The antibody Fv covers a mixed surface on a toxin from Caedibacter taeniospiralis: the N-terminus, the end of a helix, several strands and the loops around them, with nonpolar side chains lying among charged ones.

Target: MKFKYSEEKNSWLLEQRGIGFAEMITEIEKGNIIDIVMHTNQTRYPHQRVMRILCLGTVYCVPYVKETEDVFFLKTLYPSRKATKEYLRQLKEE

Starting design: VH: EVQLLESGGGLVQPGGSLRLSCAASGFTFRSYGMSWVRQAPGKGLEWVSAIGPNSYFIYYADSVKGRFTISRDNSKNTLYLQMNSLRAEDTAVYYCAKYLFLLDYWGQGTLVTVSS VL: DIQMTQSPSSLSASVGDRVTITCRASQSISDDLNWYQQKPGKAPKLLIYAASRLRSGVPSRFSGSGSGTDFTLTISSLQPEDFATYYCQQDYDFKSLTFGQGTKVEIK

The two are predicted to dock like this:
Amino acid sequence: MKFKYSEEKNSWLLEQRGIGFAEMITEIEKGNIIDIVMHTNQTRYPHQRVMRILCLGTVYCVPYVKETEDVFFLKTLYPSRKATKEYLRQLKEE
Amino acid sequence: EVQLLESGGGLVQPGGSLRLSCAASGFTFRSYGMSWVRQAPGKGLEWVSAIGPNSYFIYYADSVKGRFTISRDNSKNTLYLQMNSLRAEDTAVYYCAKYLFLLDYWGQGTLVTVSS
Amino acid sequence: DIQMTQSPSSLSASVGDRVTITCRASQSISDDLNWYQQKPGKAPKLLIYAASRLRSGVPSRFSGSGSGTDFTLTISSLQPEDFATYYCQQDYDFKSLTFGQGTKVEIK
Repeated sequence: MKFKYSEEKNSWLLEQRGIGFAEMITEIEKGNIIDIVMHTNQTRYPHQRVMRILCLGTVYCVPYVKETEDVFFLKTLYPSRKATKEYLRQLKEE
Repeated sequence: EVQLLESGGGLVQPGGSLRLSCAASGFTFRSYGMSWVRQAPGKGLEWVSAIGPNSYFIYYADSVKGRFTISRDNSKNTLYLQMNSLRAEDTAVYYCAKYLFLLDYWGQGTLVTVSS
Repeated sequence: DIQMTQSPSSLSASVGDRVTITCRASQSISDDLNWYQQKPGKAPKLLIYAASRLRSGVPSRFSGSGSGTDFTLTISSLQPEDFATYYCQQDYDFKSLTFGQGTKVEIK
């Protein structure tokens, strides 16, 4: 797996949210993909797939596109409170 | 280079059980999902099951739900398929495949025959 | 489940012919359609992903087109090594992958 992203977007994420694509890539390579879903807003983001990534106890949504069979462009990242709560609930039931 | 080697196929009676294994090498196993796909003799491909890199997600085809269990051991780079309550229609070659975004690499398959 | 229907079930063609295989999905799958080649006694090989993108190392005589429900695999000039069965497969629904029933291509 190889990942690309906008350096400008990454800088913005680091400044505004304290986390960037490097942290997501690290967790993806560790196998911490919770699932892959379609973006909930298909009208605004048709064909947009989203990886949901576990990082430091929080589930992040990472919209991406396939550039090749082995190269993926990461568009952004944001935390999901709903997905985090669901993951934590499942962990307690185990 | 990616290598996937299935084992554990054989002859089993209807209602019996069998456990398939798939040994993986040539890639970072824990970073990828895995899948089982089967092909009955002279028939087409049928997806069976998929499992995420750390088993966070597990999916089954309706034809096998409740009877088959996919699992993996990342410390042994091995994928498993536990098949219970086997039926004649489960007779097939079972392929293991590397899967996260695409079924891009496949093993050679192992034959399961369910017959009286 | 998303049903995938291929046409034809089989065909015979001569070396150099243009061969066209179609695949229809029971609902829109966008461009989330892959094509595989399987030779007798071998595992399938991925040829095309995302409806039209050629996998690295696949000969350029193979091409894919379509989106939504109707998809086409084309072999522009059939070669003897293209004797195989071809499958379409959707990955629009990650929870339930499905394959077409296959198209057997025989060389005259």

All structures and effects described here are model predictions, untested by experiment. Numbering runs sequentially along each chain. Binder residues are marked heavy or light, and unmarked residues belong to the target. Each candidate is built on the best design so far, the baseline.

The first candidate is heavy F57E, replacing a CDR-H2 ring that lies against D35. With it in place, predicted binding is far weaker than for the baseline. The model finds no reliable pose, perhaps because a charged side chain cannot replace the ring's packing.

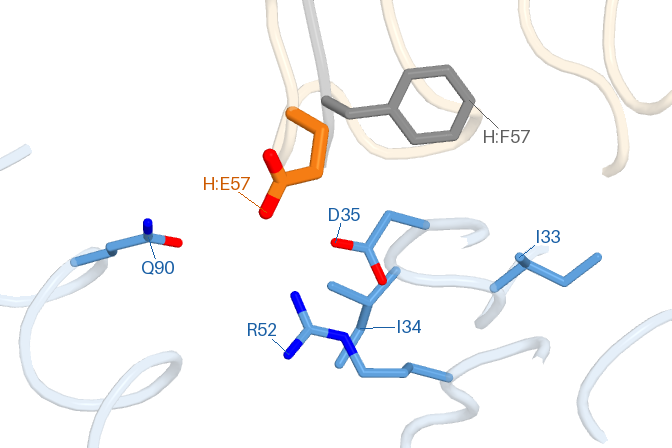
Heavy F57E near I33, I34 and D35, with the old side chain gray, the new one orange and target residues blue. These views use one predicted model apiece and draw its polar contacts as dashes; the text counts only contacts that most of the models share.

Light D91W alters a CDR-L3 residue whose backbone hydrogen-bonds to R49. The computed affinity falls sharply, and the pose becomes uncertain. Tryptophan retains that backbone, so its bulk or the loss of an acid near the arginine is the likelier problem.

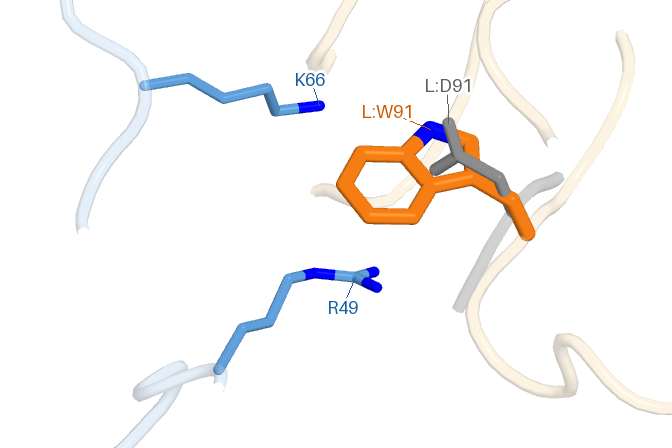
Light D91W overlaid on the earlier pose, with R49 and K66.

Heavy L102Q replaces a CDR-H3 leucine resting against E69. This variant is predicted to associate far less readily than the baseline. No dependable complex emerges, and that single contact hardly explains so large an effect.

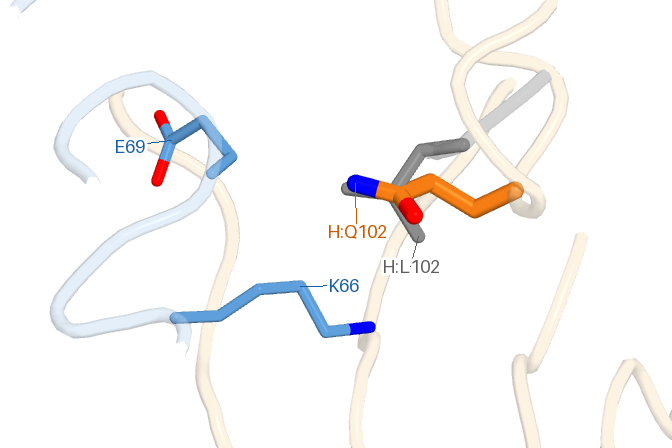
Heavy L102Q overlaid on the earlier pose, with K66 and E69.

The next candidate combines heavy Y56L, heavy F101Y and light F94L. Heavy Y56 touches N32, I34 and Y87, heavy F101 sits among I36, M51, Y64 and F72, and light F94 meets I36 and R49. Modelled binding is much weaker. Three aromatic contacts change at once and the pose is unresolved, so none can be singled out.

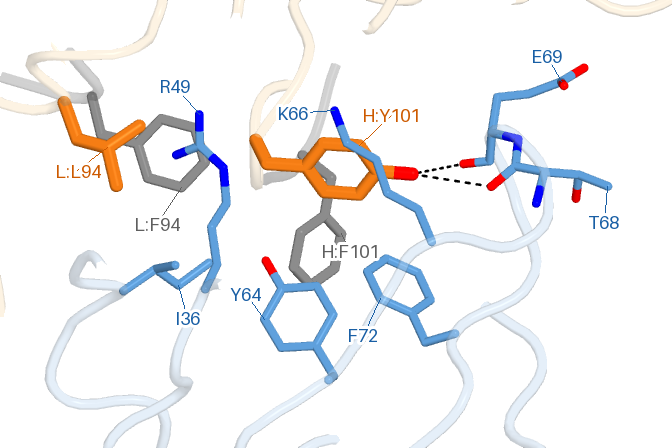
Heavy F101Y and light F94L, with I36, R49, Y64 and F72.

Heavy P53T, light R53Y and light S56N come together. The proline lies against G31, the arginine hydrogen-bonds to the backbone of K66 and E67, and the serine bonds to E69. Predicted affinity drops steeply, without a trustworthy pose. Either a loosened CDR-H2 or disrupted CDR-L2 hydrogen bonds could be responsible.

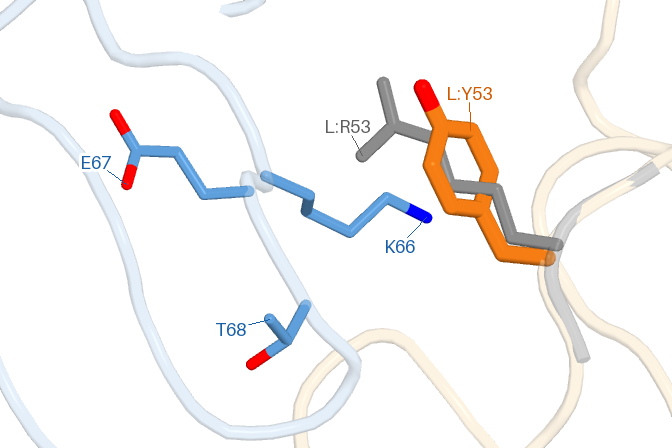
Light R53Y overlaid on the earlier pose, with K66, E67 and T68.

Heavy Y56N, F57W and F101H change the rings facing N32, I34 and Y87, facing D35, and facing the cluster around M51, respectively. The variant is expected to associate much less readily. The model cannot place it confidently, and lost nonpolar packing is only a possible cause.

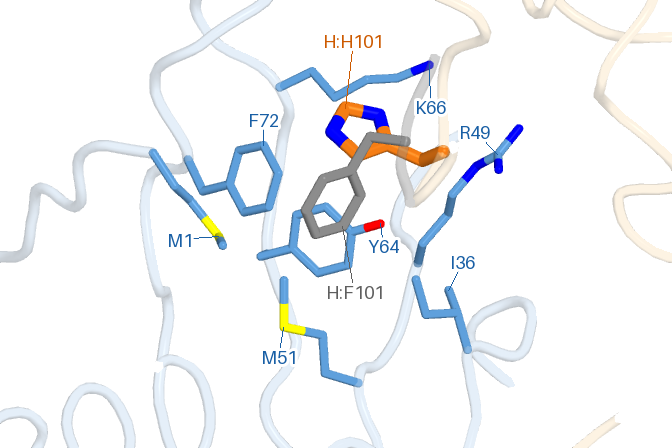
Heavy F101H, with I36, M51, Y64 and F72.

Light D32T replaces a CDR-L1 aspartate that forms a salt bridge with R49. With threonine in place, predicted binding is stronger, and this becomes the baseline. The threonine lies against M38, light D31 takes over H47 from light S30 and adds a hydrogen bond, and heavy Y56 gains I33. These adjustments apparently outweigh the salt bridge.

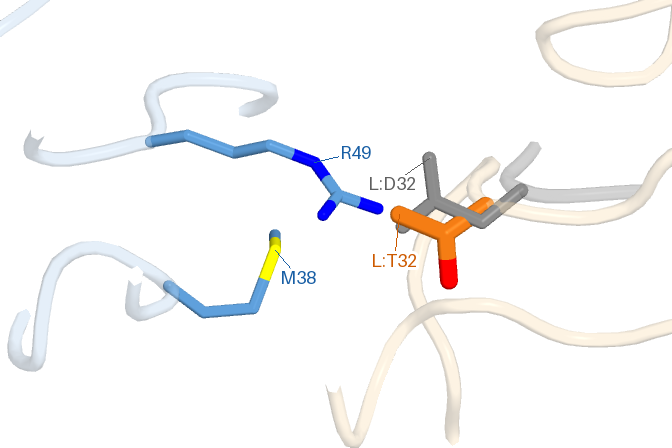
Light D32T, with M38 and R49.

Heavy L100F is joined by light S30H and light F94L. In this baseline heavy L100 contacts I33 and I36, light S30 grazes Q42 and H47, and light F94 touches I36. Computed affinity rises, and all three are carried forward. Heavy F100 reaches M1, I28, I33, M51 and F72, light H30 meets Q42, and light L94 contacts I36 and R49. Meanwhile heavy F101 gives up M51, Y64 and F72 and picks up I33. Better filling of the hydrophobic patch is a plausible reason, though no substitution is isolated.

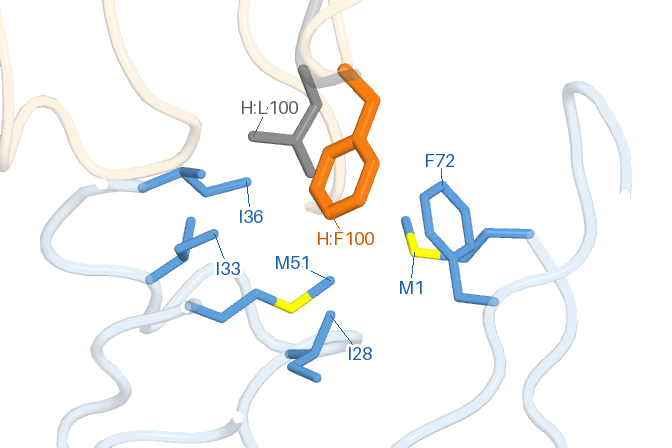
Heavy L100F, with M1, I28, I33, I36, M51 and F72.

Heavy F100W changes the ring in that patch, while light Y49T and light S56Y replace two hydrogen-bond partners of E69, the framework tyrosine also lying against T68. The variant is predicted to associate far less readily. Tryptophan keeps most of the patch but misses M51, and both new light residues only brush E69. Losing the hold on that loop probably contributes.

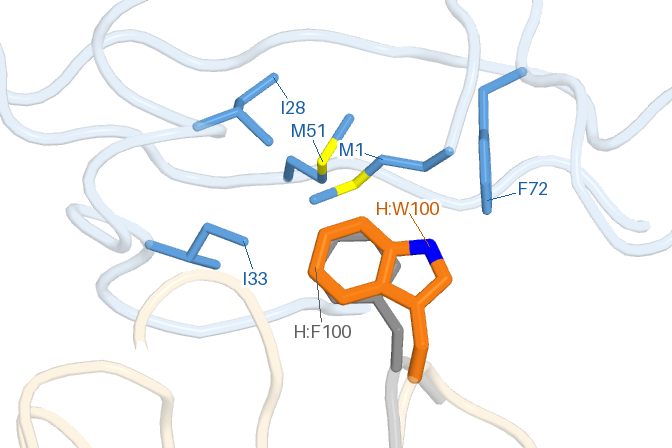
Heavy F100W, with M1, I28, I33, M51 and F72.

Next come heavy Y32M, heavy Y56F and light T32W. Heavy Y32 touches M1 and bonds to its backbone, heavy Y56 covers N32, I33, I34 and Y87, and light T32 now only skims M38 and R49. Modelled binding is weaker. The phenylalanine keeps the same neighbours and the tryptophan spreads over M38, H47, Q48 and R49, but the bond to M1 disappears, as does one from heavy S31 to E29. The added surface seemingly fails to repay them.

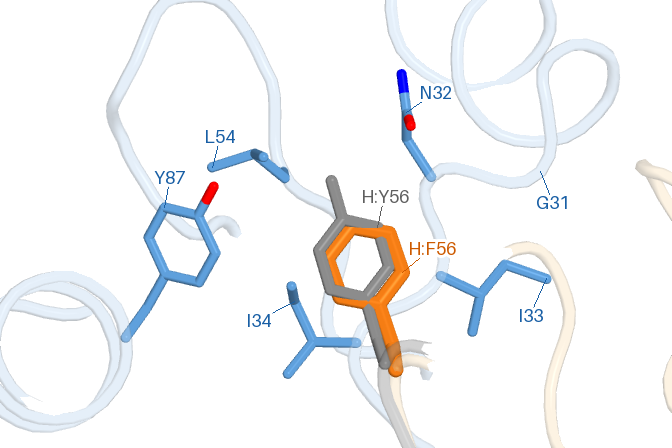
Heavy Y56F, with N32, I33, I34 and Y87.

Light D31H replaces the aspartate that touches and hydrogen-bonds to H47. Predicted affinity holds about steady, and the baseline stays. The new histidine makes little contact, and light D91 loses a salt bridge it has acquired with R49. Light H30 now bonds to H47, which may compensate.

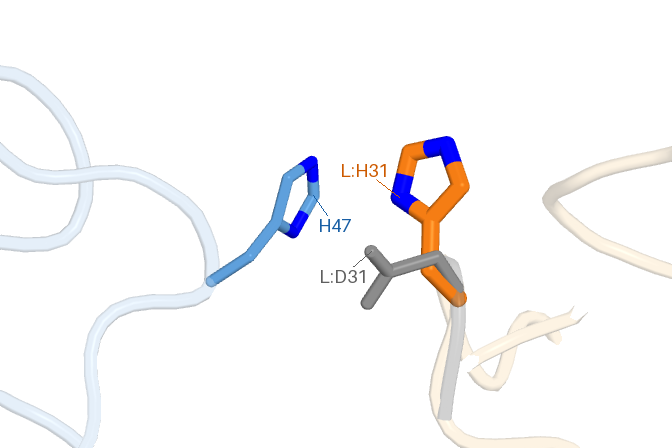
Light D31H, with H47.

Heavy S31G, light Y49F and light L54R follow. The serine and tyrosine bond to the backbone of E29 and E69, respectively, and the leucine lies just within reach of E69. The variant is expected to associate less readily. Glycine makes only glancing contacts, phenylalanine touches K66, T68 and E69 without a hydrogen bond, and arginine finds no lasting partner. The two lost bonds are the likely cost.

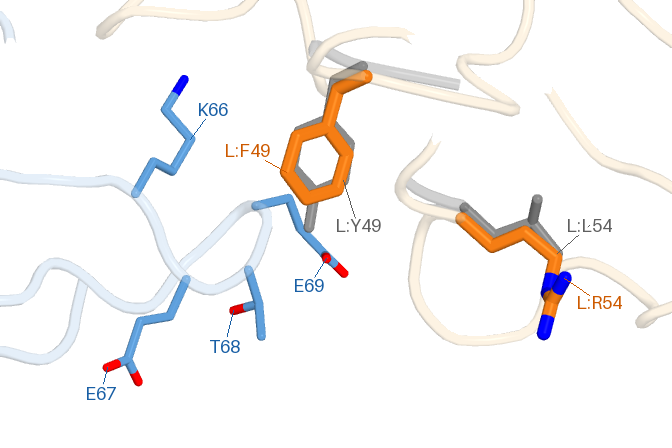
Light Y49F and light L54R, with K66, E67, T68 and E69.

Heavy F57K replaces a ring that here only skims I33, I34 and D35. Predicted binding is far weaker, with no credible pose. Since both charges fare badly, repulsion from D35 cannot be the whole explanation for the earlier glutamate; the ring itself may support the interface or its own loop.

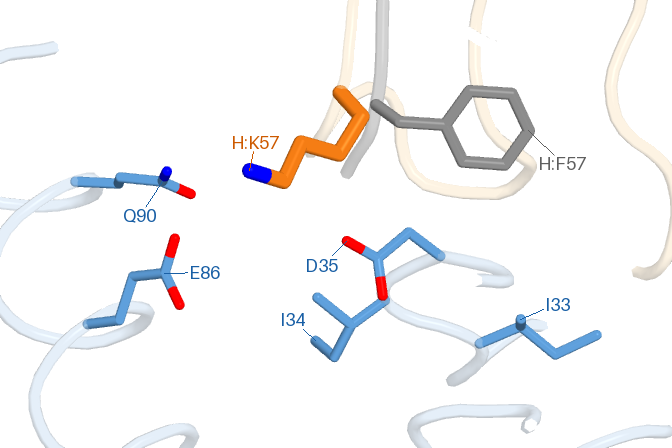
Heavy F57K, with I33, I34 and D35.

Heavy Y56T, heavy F100M and light Y92W alter the rings at N32 to I34 and Y87, in the hydrophobic patch, and against M38, respectively. Computed affinity falls a long way. Threonine gains a bond to the I33 backbone but loses N32 and Y87. Methionine loses I28, M51 and F72, although its backbone bonds to K66, and tryptophan adds Q42. Reduced heavy-chain packing probably dominates.

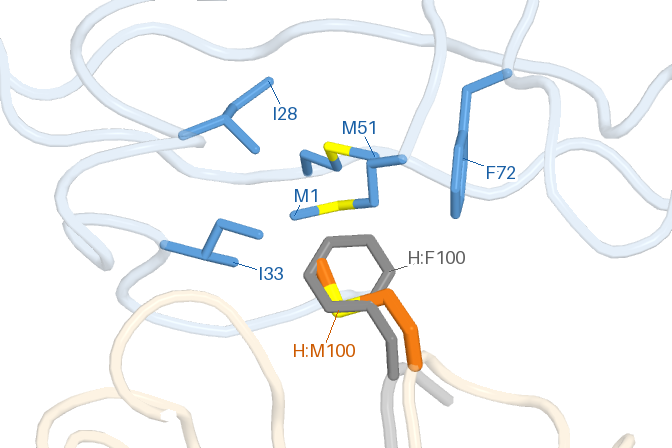
Heavy F100M, with M1, I28, I33, M51 and F72.

Heavy F101D replaces a phenylalanine now touching I33 and I36. The variant is predicted to associate more readily and becomes the baseline. The aspartate hydrogen-bonds to Y64 and forms a salt bridge with K66, while heavy F100 adds I36 and light T32 settles against M38. With heavy F100 filling the patch, its neighbour seems free to serve the polar rim. The earlier tyrosine and histidine lacked both that partner and a negative charge, and came with other substitutions.

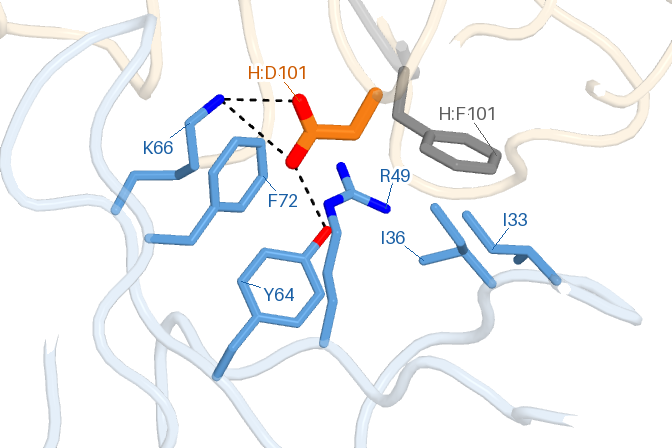
Heavy F101D, with I33, I36, Y64 and K66.

Light R53K replaces an arginine that hydrogen-bonds to the K66 backbone. Modelled binding is about the same, so arginine is retained. Lysine makes the same bond, suggesting that either long, basic donor serves. Elsewhere, heavy Y56 gains a contact with L54.

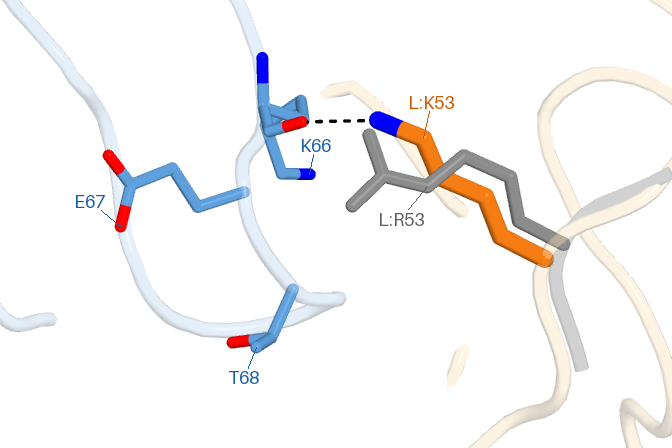
Light R53K, with K66, E67 and T68.

The best design carries heavy L100F and F101D with light S30H, D32T and F94L. It is predicted to bind far better than the start, with a confidently modelled interface.

Final design: VH: EVQLLESGGGLVQPGGSLRLSCAASGFTFRSYGMSWVRQAPGKGLEWVSAIGPNSYFIYYADSVKGRFTISRDNSKNTLYLQMNSLRAEDTAVYYCAKYFDLLDYWGQGTLVTVSS VL: DIQMTQSPSSLSASVGDRVTITCRASQSIHDTLNWYQQKPGKAPKLLIYAASRLRSGVPSRFSGSGSGTDFTLTISSLQPEDFATYYCQQDYDLKSLTFGQGTKVEIK

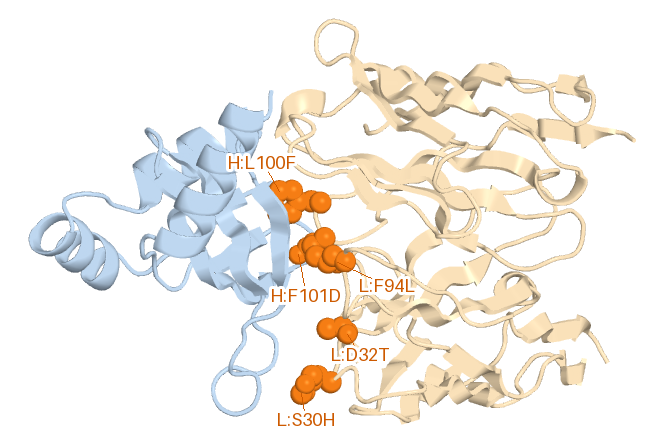
The final complex, with the target pale blue, the binder pale orange and side chains that differ from the start as orange spheres.

The predictions favor a hydrophobic centre with polar contacts around it. Phenylalanine at heavy 100 covers M1, I28, I33, I36, M51 and F72, and alongside it an aspartate at heavy 101 engages Y64 and K66. Heavy Y56 and F57 cover the stretch from N32 to D35, and heavy L102 rests against E69. Small, neutral threonine suits light 32 beside M38, while light D91 holds R49.

Around the edge, the model favors keeping the hydrogen bonds from heavy S31 to E29, heavy Y32 to M1, and light Y49 and S56 to E69, although these residues change only in combination. Light 31 accepts aspartate or histidine, and light 53 arginine or lysine. The clearest things to avoid are either charge at heavy 57, tryptophan at light 91 and glutamine at heavy 102. Candidates with tryptophan or methionine at heavy 100, or any tested replacement of heavy Y56, are also predicted to bind worse, but their companion substitutions may share the blame.